Client: My target is a bacterial protein of the Trm112 family, and my binder is a nanobody.

Target sequence: MSGLNPELLEILVCPDTRRSLKLADASLVERVNQFIRSGKVTNRGGQKVTEPVDGGLTPEGSGPQLFYPIREEIPVLLVEEGISLESLKD

Starting nanobody: EVQLQASGGGFVQPGGSLRLSCAASGYTIGDDAMGWFRQAPGKEREFVSAIGPDGNDKTYYADSVKGRFTISRDNSKNTVYLQMNSLRAEDTATYYCAPLFAYFALRHPSAYKYWGQGTQVTVSS

Predicted starting complex, target first:
């Protein structure tokens, strides 16, 4: 992943909460993509998310459960592109 | 309105030094990891250096500049710096400063506002 080397991950923070970030595991990514494919995801900017993600970054620790997409090895760390995991319901 | 303007470029001989400054308005230096980036004519914009946000002042450098360049930050002046020593011809480029996330999202329209005009560094023998 040319755009997301591990050293740089250490200084990335959630643009909303300033918590450090970690890579989402494969099961979380697949769950998010299932909701995207079903047309059920609206990001925090109010836009419908229609393209599956290749991965994601999630804040560590306590606090709001957020997911920032990674597409083509590029993380999208913008508040308006974040997905509230709490808003994803079966 | 966010403005991140790099300055301090110029013409310098190989082995010389320059100090770049990046002054921000409408944006608080320290909220995010900040970076320096450069683009030579006909090439893609490339990563040069990064420094962490407030509370995490770790620094990172592209291999091509390690040991020669130093990034720093002065939050009281809302400014990021790049001290460039032992300059080489291949360092010739336009240098930009931006939050690191804007580089990762370089093609995303919401990130465009974080990129200014940059400052030209020319190293010529």
């Amino acid at each position: 992943m040319s755009g997301l080397n591990p050293e740089l991950l250490e200084i990335l923070v959630c643009p909303d909460t300033r918590r450090s970030l970690k890579l989402a595991d494969a099961s979380l990514v697949e769950r998010v993509n299932q909701f995207i494919r079903s047309g059920k995801v609206t990001n925090r900017g109010g836009q419908k998310v229609t393209e599956p993600v290749d991965g994601g970054l999630t804040p560590e620790g306590s606090g709001p459960q957020l997911f920032y997409p990674i597409r083509e090895e590029i993380p999208v760390l913008l508040v308006e592109e974040g997905i509230s995991l709490e808003s994803l319901k079966d | 309105e966010v403005q991140l303007q790099a300055s301090g470029g110029g013409f310098v001989q190989p082995g010389g030094s320059l100090r770049l400054s990046c002054a921000a308005s409408g944006y608080t230096i320290g909220d995010d990891a900040m970076g320096w980036f450069r683009q030579a004519p006909g090439k893609e914009r490339e990563f040069v250096s990064a420094i962490g946000p407030d509370g995490n002042d770790k620094t990172y450098y592209a291999d091509s500049v390690k040991g020669r360049f130093t990034i720093s930050r002065d939050n009281s002046k809302n400014t990021v710096y790049l001290q460039m020593n032992s300059l080489r011809a291949e360092d010739t480029a336009t240098y930009y400063c931006a939050p690191l996330f804007a580089y990762f999202a370089l093609r995303h329209p919401s990130a465009y506002k974080y990129w200014g005009q940059g400052t030209q560094v020319t190293v010529s023998s």

Where does the nanobody sit?

Consultant: It covers a helical stretch of the target carrying Glu7, Leu8, Glu10 and Ile11, the loop residues Leu12, Val13 and Arg18, and a second segment around Pro75 to Leu78. Numbering runs sequentially along each chain, with no antibody scheme. Both the structures and the binding outcomes are computational predictions, not experimental measurements.

Client: What does the first step, Y112K, do?

Consultant: Tyr112, in the nanobody's CDR3, has no stable contact with the target. The mutant scores above the start and becomes the working design. Lys112 makes no lasting contact either, and binder Pro53 stops resting against target Val13, so the contacts don't explain the gain.

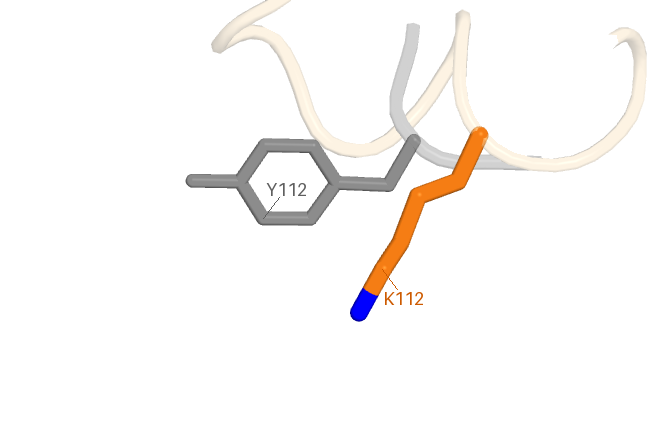
Y112K, with the old side chain gray and the new one orange; target residues, blue in close-ups, are too distant to be drawn here. The close-ups each come from a single predicted structure, whose polar contacts are dashed; the text follows the consensus of the predictions, so the two can differ.

Client: And D32E/L100N?

Consultant: Asp32 in CDR1 forms a salt bridge with target Arg18, while Leu100 in CDR3 nestles against target Leu8, Ile11 and Leu12. The pair is predicted to weaken binding greatly and is dropped. The model can no longer place the nanobody reliably. A polar amide may suit that hydrophobic patch poorly, and a longer acid may misalign the bridge, but the effects can't be separated.

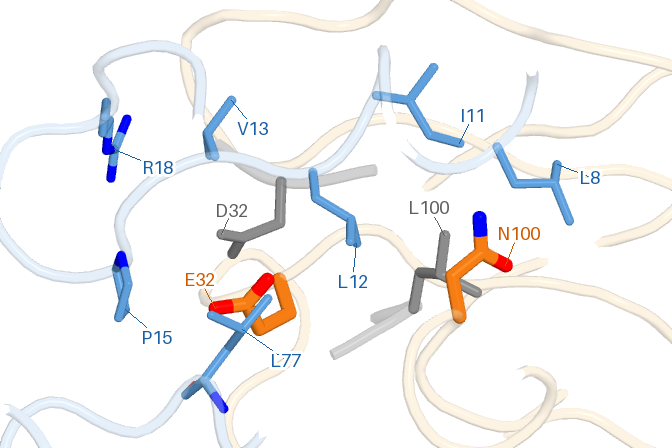
D32E/L100N, with target residues including Leu8, Ile11, Leu12 and Arg18.

Client: What about R107W/H108Y in CDR3?

Consultant: Arg107 grazes target Ile74, and His108 lies against target Leu78 and Glu81, hydrogen bonding to the latter. This step is computed to be favorable, and both mutations join the working design. Trp107 finds no steady partner, whereas Tyr108 spans target Val76, Leu78 and Glu81. Binder Asp31 and Ala105 also gain packing with target Arg18 and Leu78, respectively. Broader coverage may be the reason, though neither mutation can take the credit alone.

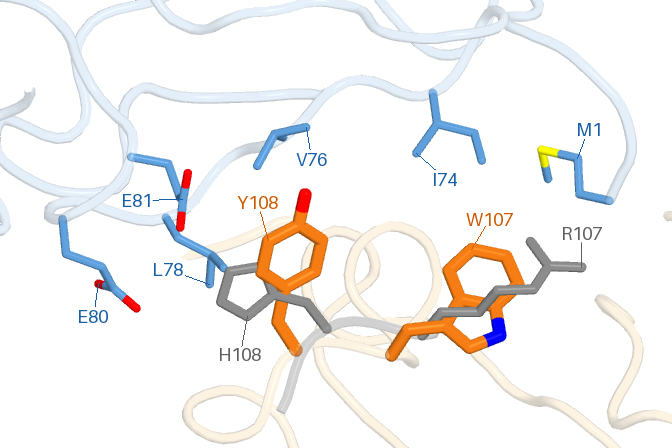
R107W/H108Y, with target residues including Ile74, Val76, Leu78 and Glu81.

Client: How does Y108R fare?

Consultant: It replaces the ring lying across target Val76, Leu78 and Glu81. The result scores below the working design, so tyrosine stays. Arg108 forms a salt bridge with Glu81, which apparently doesn't repay the lost hydrophobic packing.

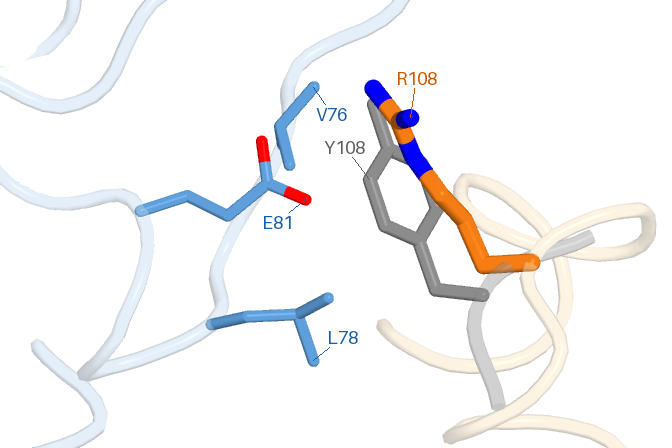
Y108R beside target Val76, Leu78 and Glu81.

Client: What happens with D32G?

Consultant: This removes the side chain paired with target Arg18. The mutant is less likely to bind, by the model, and is set aside. Gly32 only brushes target Val13. Binder Asp31 trades its backbone hydrogen bond to Arg18 for a salt bridge. At target Glu80, a salt bridge from binder Lys113 replaces a hydrogen bond from binder Ser110, and binder Ala111 reaches target Leu78. These rearrangements seem not to make up for the original charge pair.

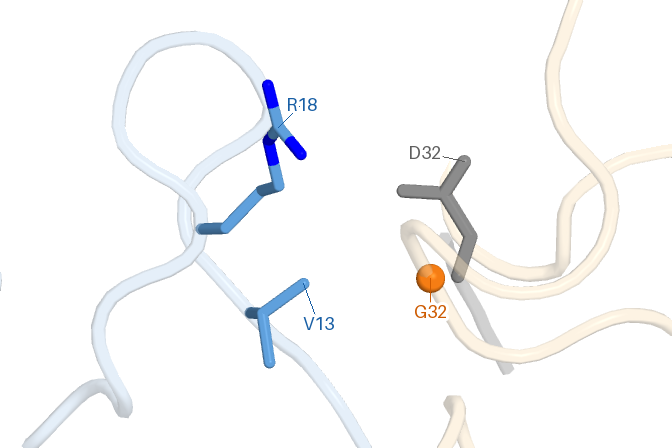
D32G beside target Val13 and Arg18.

Client: And Y108W?

Consultant: Tyr108 covers target Val76, Leu78 and Glu81. Tryptophan scores far below it and isn't kept. The larger ring retains Val76 and Glu81 but loses Leu78, while binder Phe104 picks up target Leu8. Shape probably matters here more than aromatic character alone.

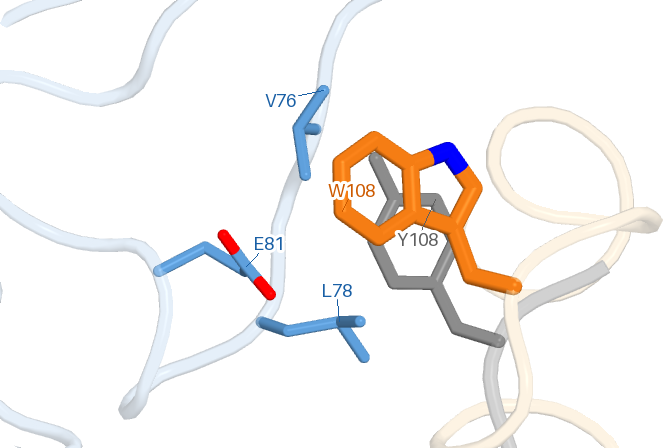
Y108W with target Val76, Leu78 and Glu81.

Client: What comes of L100F/Y108S?

Consultant: In the working design, Leu100 touches target Ile11 and Leu12, and Tyr108 meets target Val76, Leu78 and Glu81. The combination is computed to be unfavorable and is discarded. Phe100 sits against target Leu8 and Leu12, Ser108 only skims target Leu78 and Glu80, and binder Phe104 gains target Ile74. Losing the tyrosine's surface is a plausible cost, but the bulkier residue at 100 may contribute.

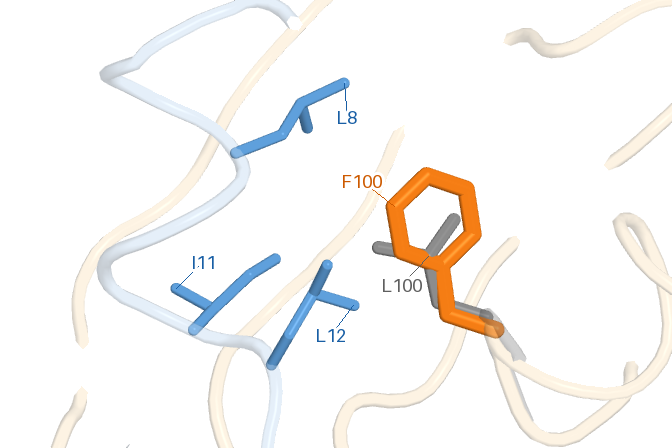
L100F with target Leu8, Ile11 and Leu12.

Client: What about A33T in CDR1?

Consultant: Ala33 rests on target Ile11. The mutation is predicted to weaken binding, so alanine remains. Thr33 keeps that contact and adds a hydrogen bond to the Ile11 backbone. However, binder Pro53 shifts from Ile11 to target Val13, and framework Tyr60 exchanges its hydrogen bonds to target Glu10 and the Glu7 backbone for one to target Asn5. The branched side chain may gain its bond at its neighbors' expense.

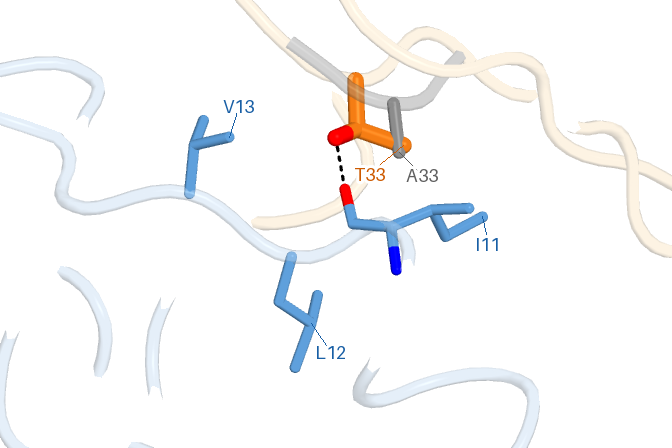
A33T with target Ile11, Leu12 and Val13.

Client: And Y108I?

Consultant: The tyrosine again starts out touching target Val76, Leu78 and Glu81. With isoleucine the nanobody is much less likely to bind, by the model, and the working design stands. Ile108 reaches only Leu78, suggesting that a short, branched hydrophobe can't span this patch.

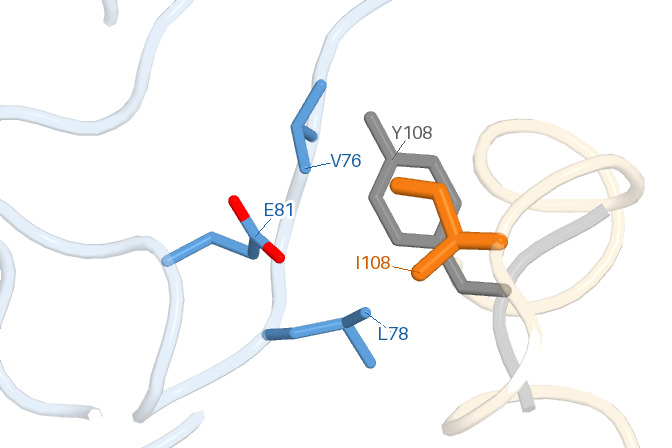
Y108I near target Val76, Leu78 and Glu81.

Client: What does I51N do?

Consultant: Ile51, in CDR2, has only a glancing contact with target Ile11. The mutation is predicted to strengthen binding and is carried forward. Asn51 touches Ile11 just as lightly, so the contacts offer no explanation. An effect on the loop's conformation is only a guess.

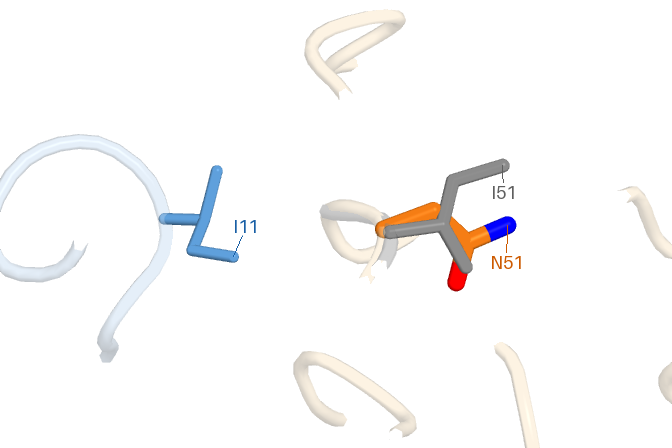
I51N near target Ile11.

Client: How about D32K?

Consultant: Asp32 supplies the negative charge opposite target Arg18. Reversing it is computed to be highly unfavorable, and aspartate stays. No dependable arrangement of the complex emerges. Repulsion between two positive side chains is the likely cause, consistent with the smaller penalty for uncharged glycine.

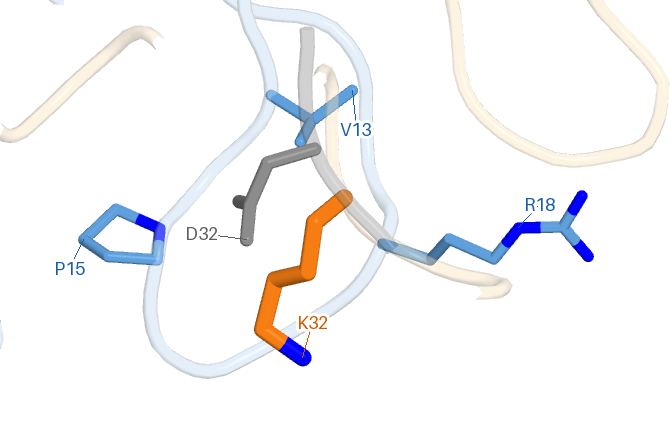
D32K with target Val13, Pro15 and Arg18.

Client: And Y103F?

Consultant: Tyr103, in CDR3, leans on target Met1. The mutant scores about level with the working design and isn't adopted. Phe103 makes only faint contact with Met1, and binder Phe104 loses target Leu4. The hydroxyl appears largely dispensable.

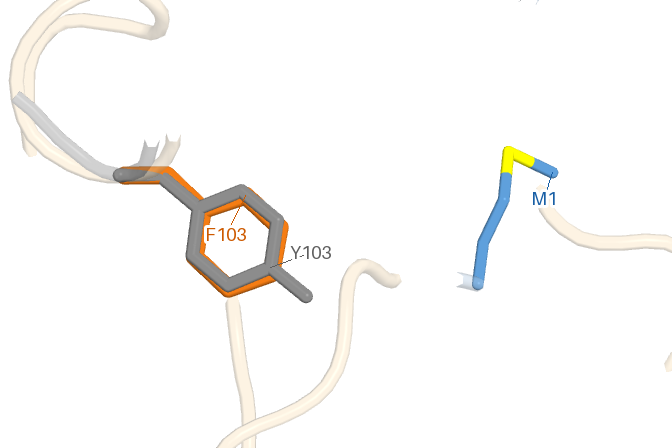
Y103F near target Met1.

Client: What of Y103L?

Consultant: This swaps the ring against target Met1 for an aliphatic side chain. It is predicted to weaken binding sharply and is left behind. Leu103 holds no consistent target contact. Since phenylalanine is tolerated, the ring's shape or reach probably counts for more than hydrophobicity.

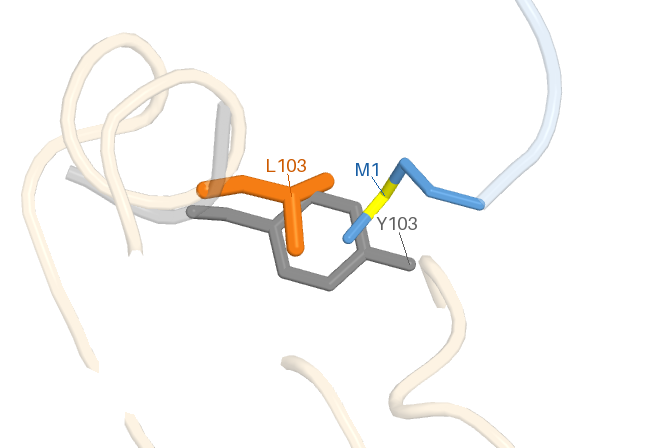
Y103L near target Met1.

Client: What happens with P53G/Y103F?

Consultant: Pro53 in CDR2 sits against target Ile11, and Tyr103 against target Met1. The double mutant scores far below the working design and is dropped. Neither new residue keeps a steady contact, framework Phe47 loses target Leu8, and binder Phe104 loses target Leu4. Because Y103F alone changes little, suspicion falls on the glycine, by itself or in combination. It removes a packing surface and may loosen the loop.

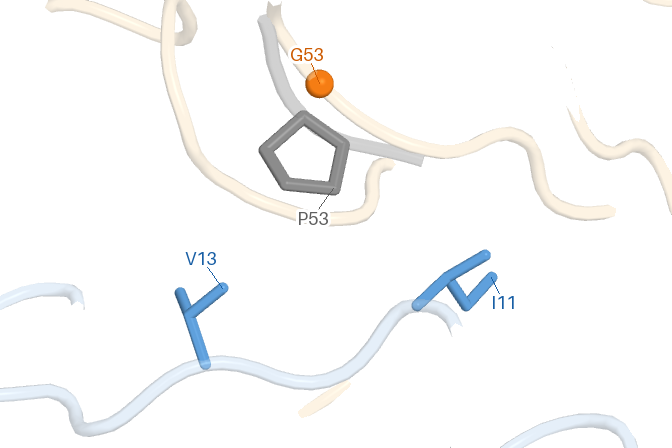
P53G with target Ile11 and Val13.

Client: And Y103K?

Consultant: A flexible, charged side chain replaces the tyrosine on target Met1. By the model, this nanobody is far less likely to bind, so Tyr103 remains. Lys103 has no stable partner, and binder Pro53 and Phe104 come away from target Ile11 and Leu4, respectively. That again suggests a preference for an aromatic ring.

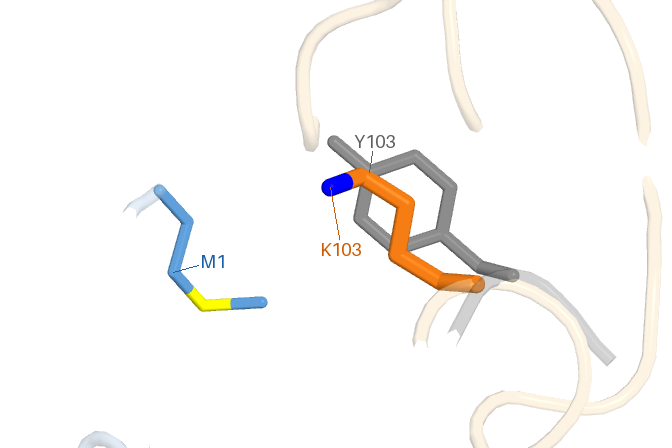
Y103K near target Met1.

Client: How does P53V/Y108S do?

Consultant: Pro53 contacts target Ile11, and Tyr108 contacts target Val76, Leu78 and Glu81. The step is computed to be strongly unfavorable and isn't kept. Val53 moves to target Val13, and Ser108 scarcely reaches Leu78. Binder Lys58 and Trp107 pick up Ile11 and Val76, respectively, but binder Phe47 and Phe104 lose target Leu8 and Leu4. Disturbed packing at either position could be responsible.

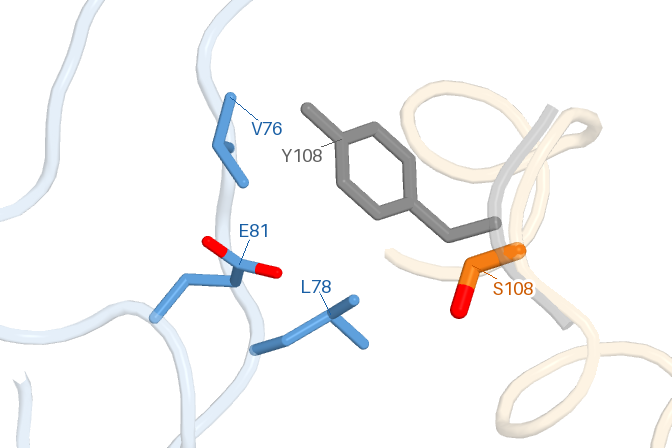
Y108S with target Val76, Leu78 and Glu81.

Client: What about G52P?

Consultant: Gly52, in CDR2, just grazes target Ile11. Proline scores far below it, so glycine is retained. Pro52 does settle against Ile11, but binder Pro53 loses that contact, and binder Asn56 loses its hydrogen bond to the backbone of target Glu10. Proline's restricted backbone probably reshapes the loop.

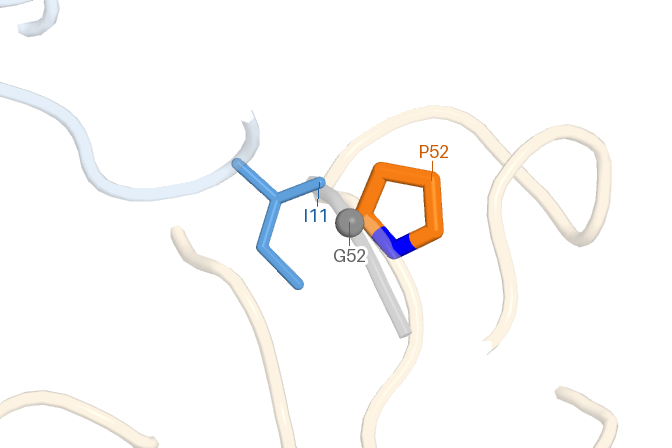
G52P beside target Ile11.

Client: And L106M?

Consultant: Leu106, in CDR3, lies against target Met1. Predicted binding is essentially unchanged, and the working design keeps leucine. Met106 has no persistent target contact, which suggests this particular contact contributes little.

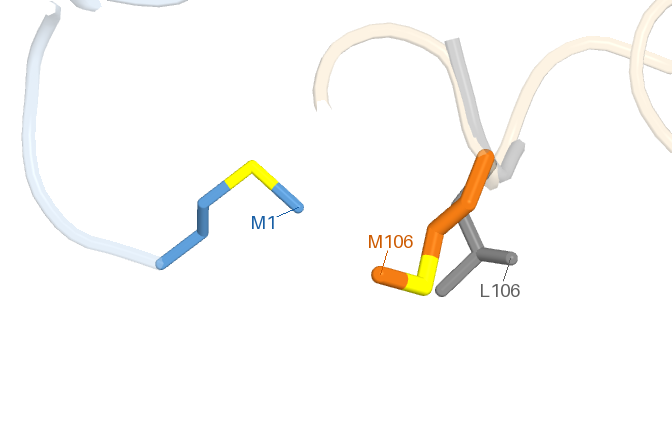
L106M near target Met1.

Client: What does N56Y/K58Y do?

Consultant: Both CDR2 residues engage target Glu10: Asn56 hydrogen bonds to its backbone, while Lys58 lies along it and forms a salt bridge. The mutations are predicted to weaken binding severely and are discarded. The model finds no trustworthy placement for the nanobody. Lost polar pairing or crowding by two rings could explain it, and neither mutation can be singled out.

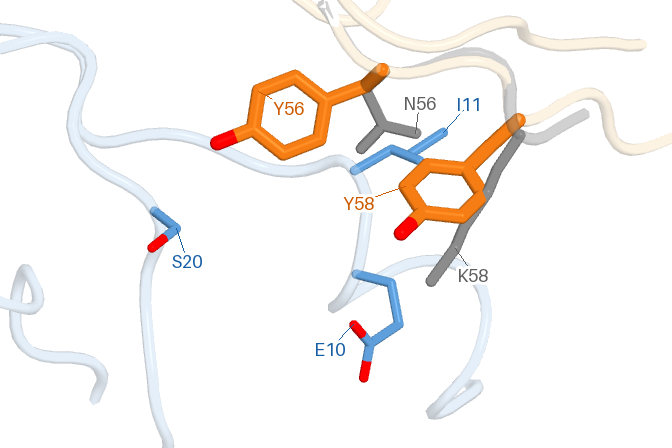
N56Y/K58Y with target Glu10, Ile11 and Ser20.

Client: Which design comes out best overall?

Consultant: The one carrying Y112K, R107W/H108Y and I51N. It scores far above the start, although its modeled interface is only moderately confident.

Final nanobody: EVQLQASGGGFVQPGGSLRLSCAASGYTIGDDAMGWFRQAPGKEREFVSANGPDGNDKTYYADSVKGRFTISRDNSKNTVYLQMNSLRAEDTATYYCAPLFAYFALWYPSAKKYWGQGTQVTVSS

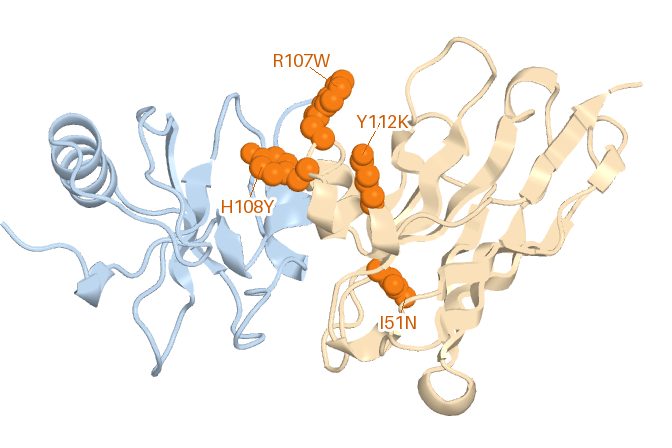
The final complex, with the target pale blue, the binder pale orange and the side chains that differ from the start as orange spheres.

Client: So what does this target want from a binder?

Consultant: The predictions favor a hydrophobic center flanked by matched charges. Binder Ala33, Phe47, Pro53, Tyr60 and Leu100 cover the patch formed by target Leu8, Ile11 and Leu12, while binder Phe101, Phe104 and Ala105 extend that cover to target Pro75, Leu77 and Leu78. At the edges, binder Asp32 pairs with target Arg18, and binder Asn56 and Lys58 hold target Glu10, though the evidence for positions 56, 58 and 100 comes only from double mutants.

In CDR3, the model prefers tyrosine at 108, spanning target Val76, Leu78 and Glu81, and tyrosine or phenylalanine at 103, while 106 accepts leucine or methionine. It also favors Asn51 and Lys112 in the binder, for reasons the contacts don't reveal.

The predictions argue against removing or reversing the charge at binder position 32, putting leucine or lysine at 103, or using arginine, tryptophan or isoleucine at 108. They also favor keeping Ala33 small and the Gly52 and Pro53 pair intact, since a contact gained in that region can come with the loss of several others.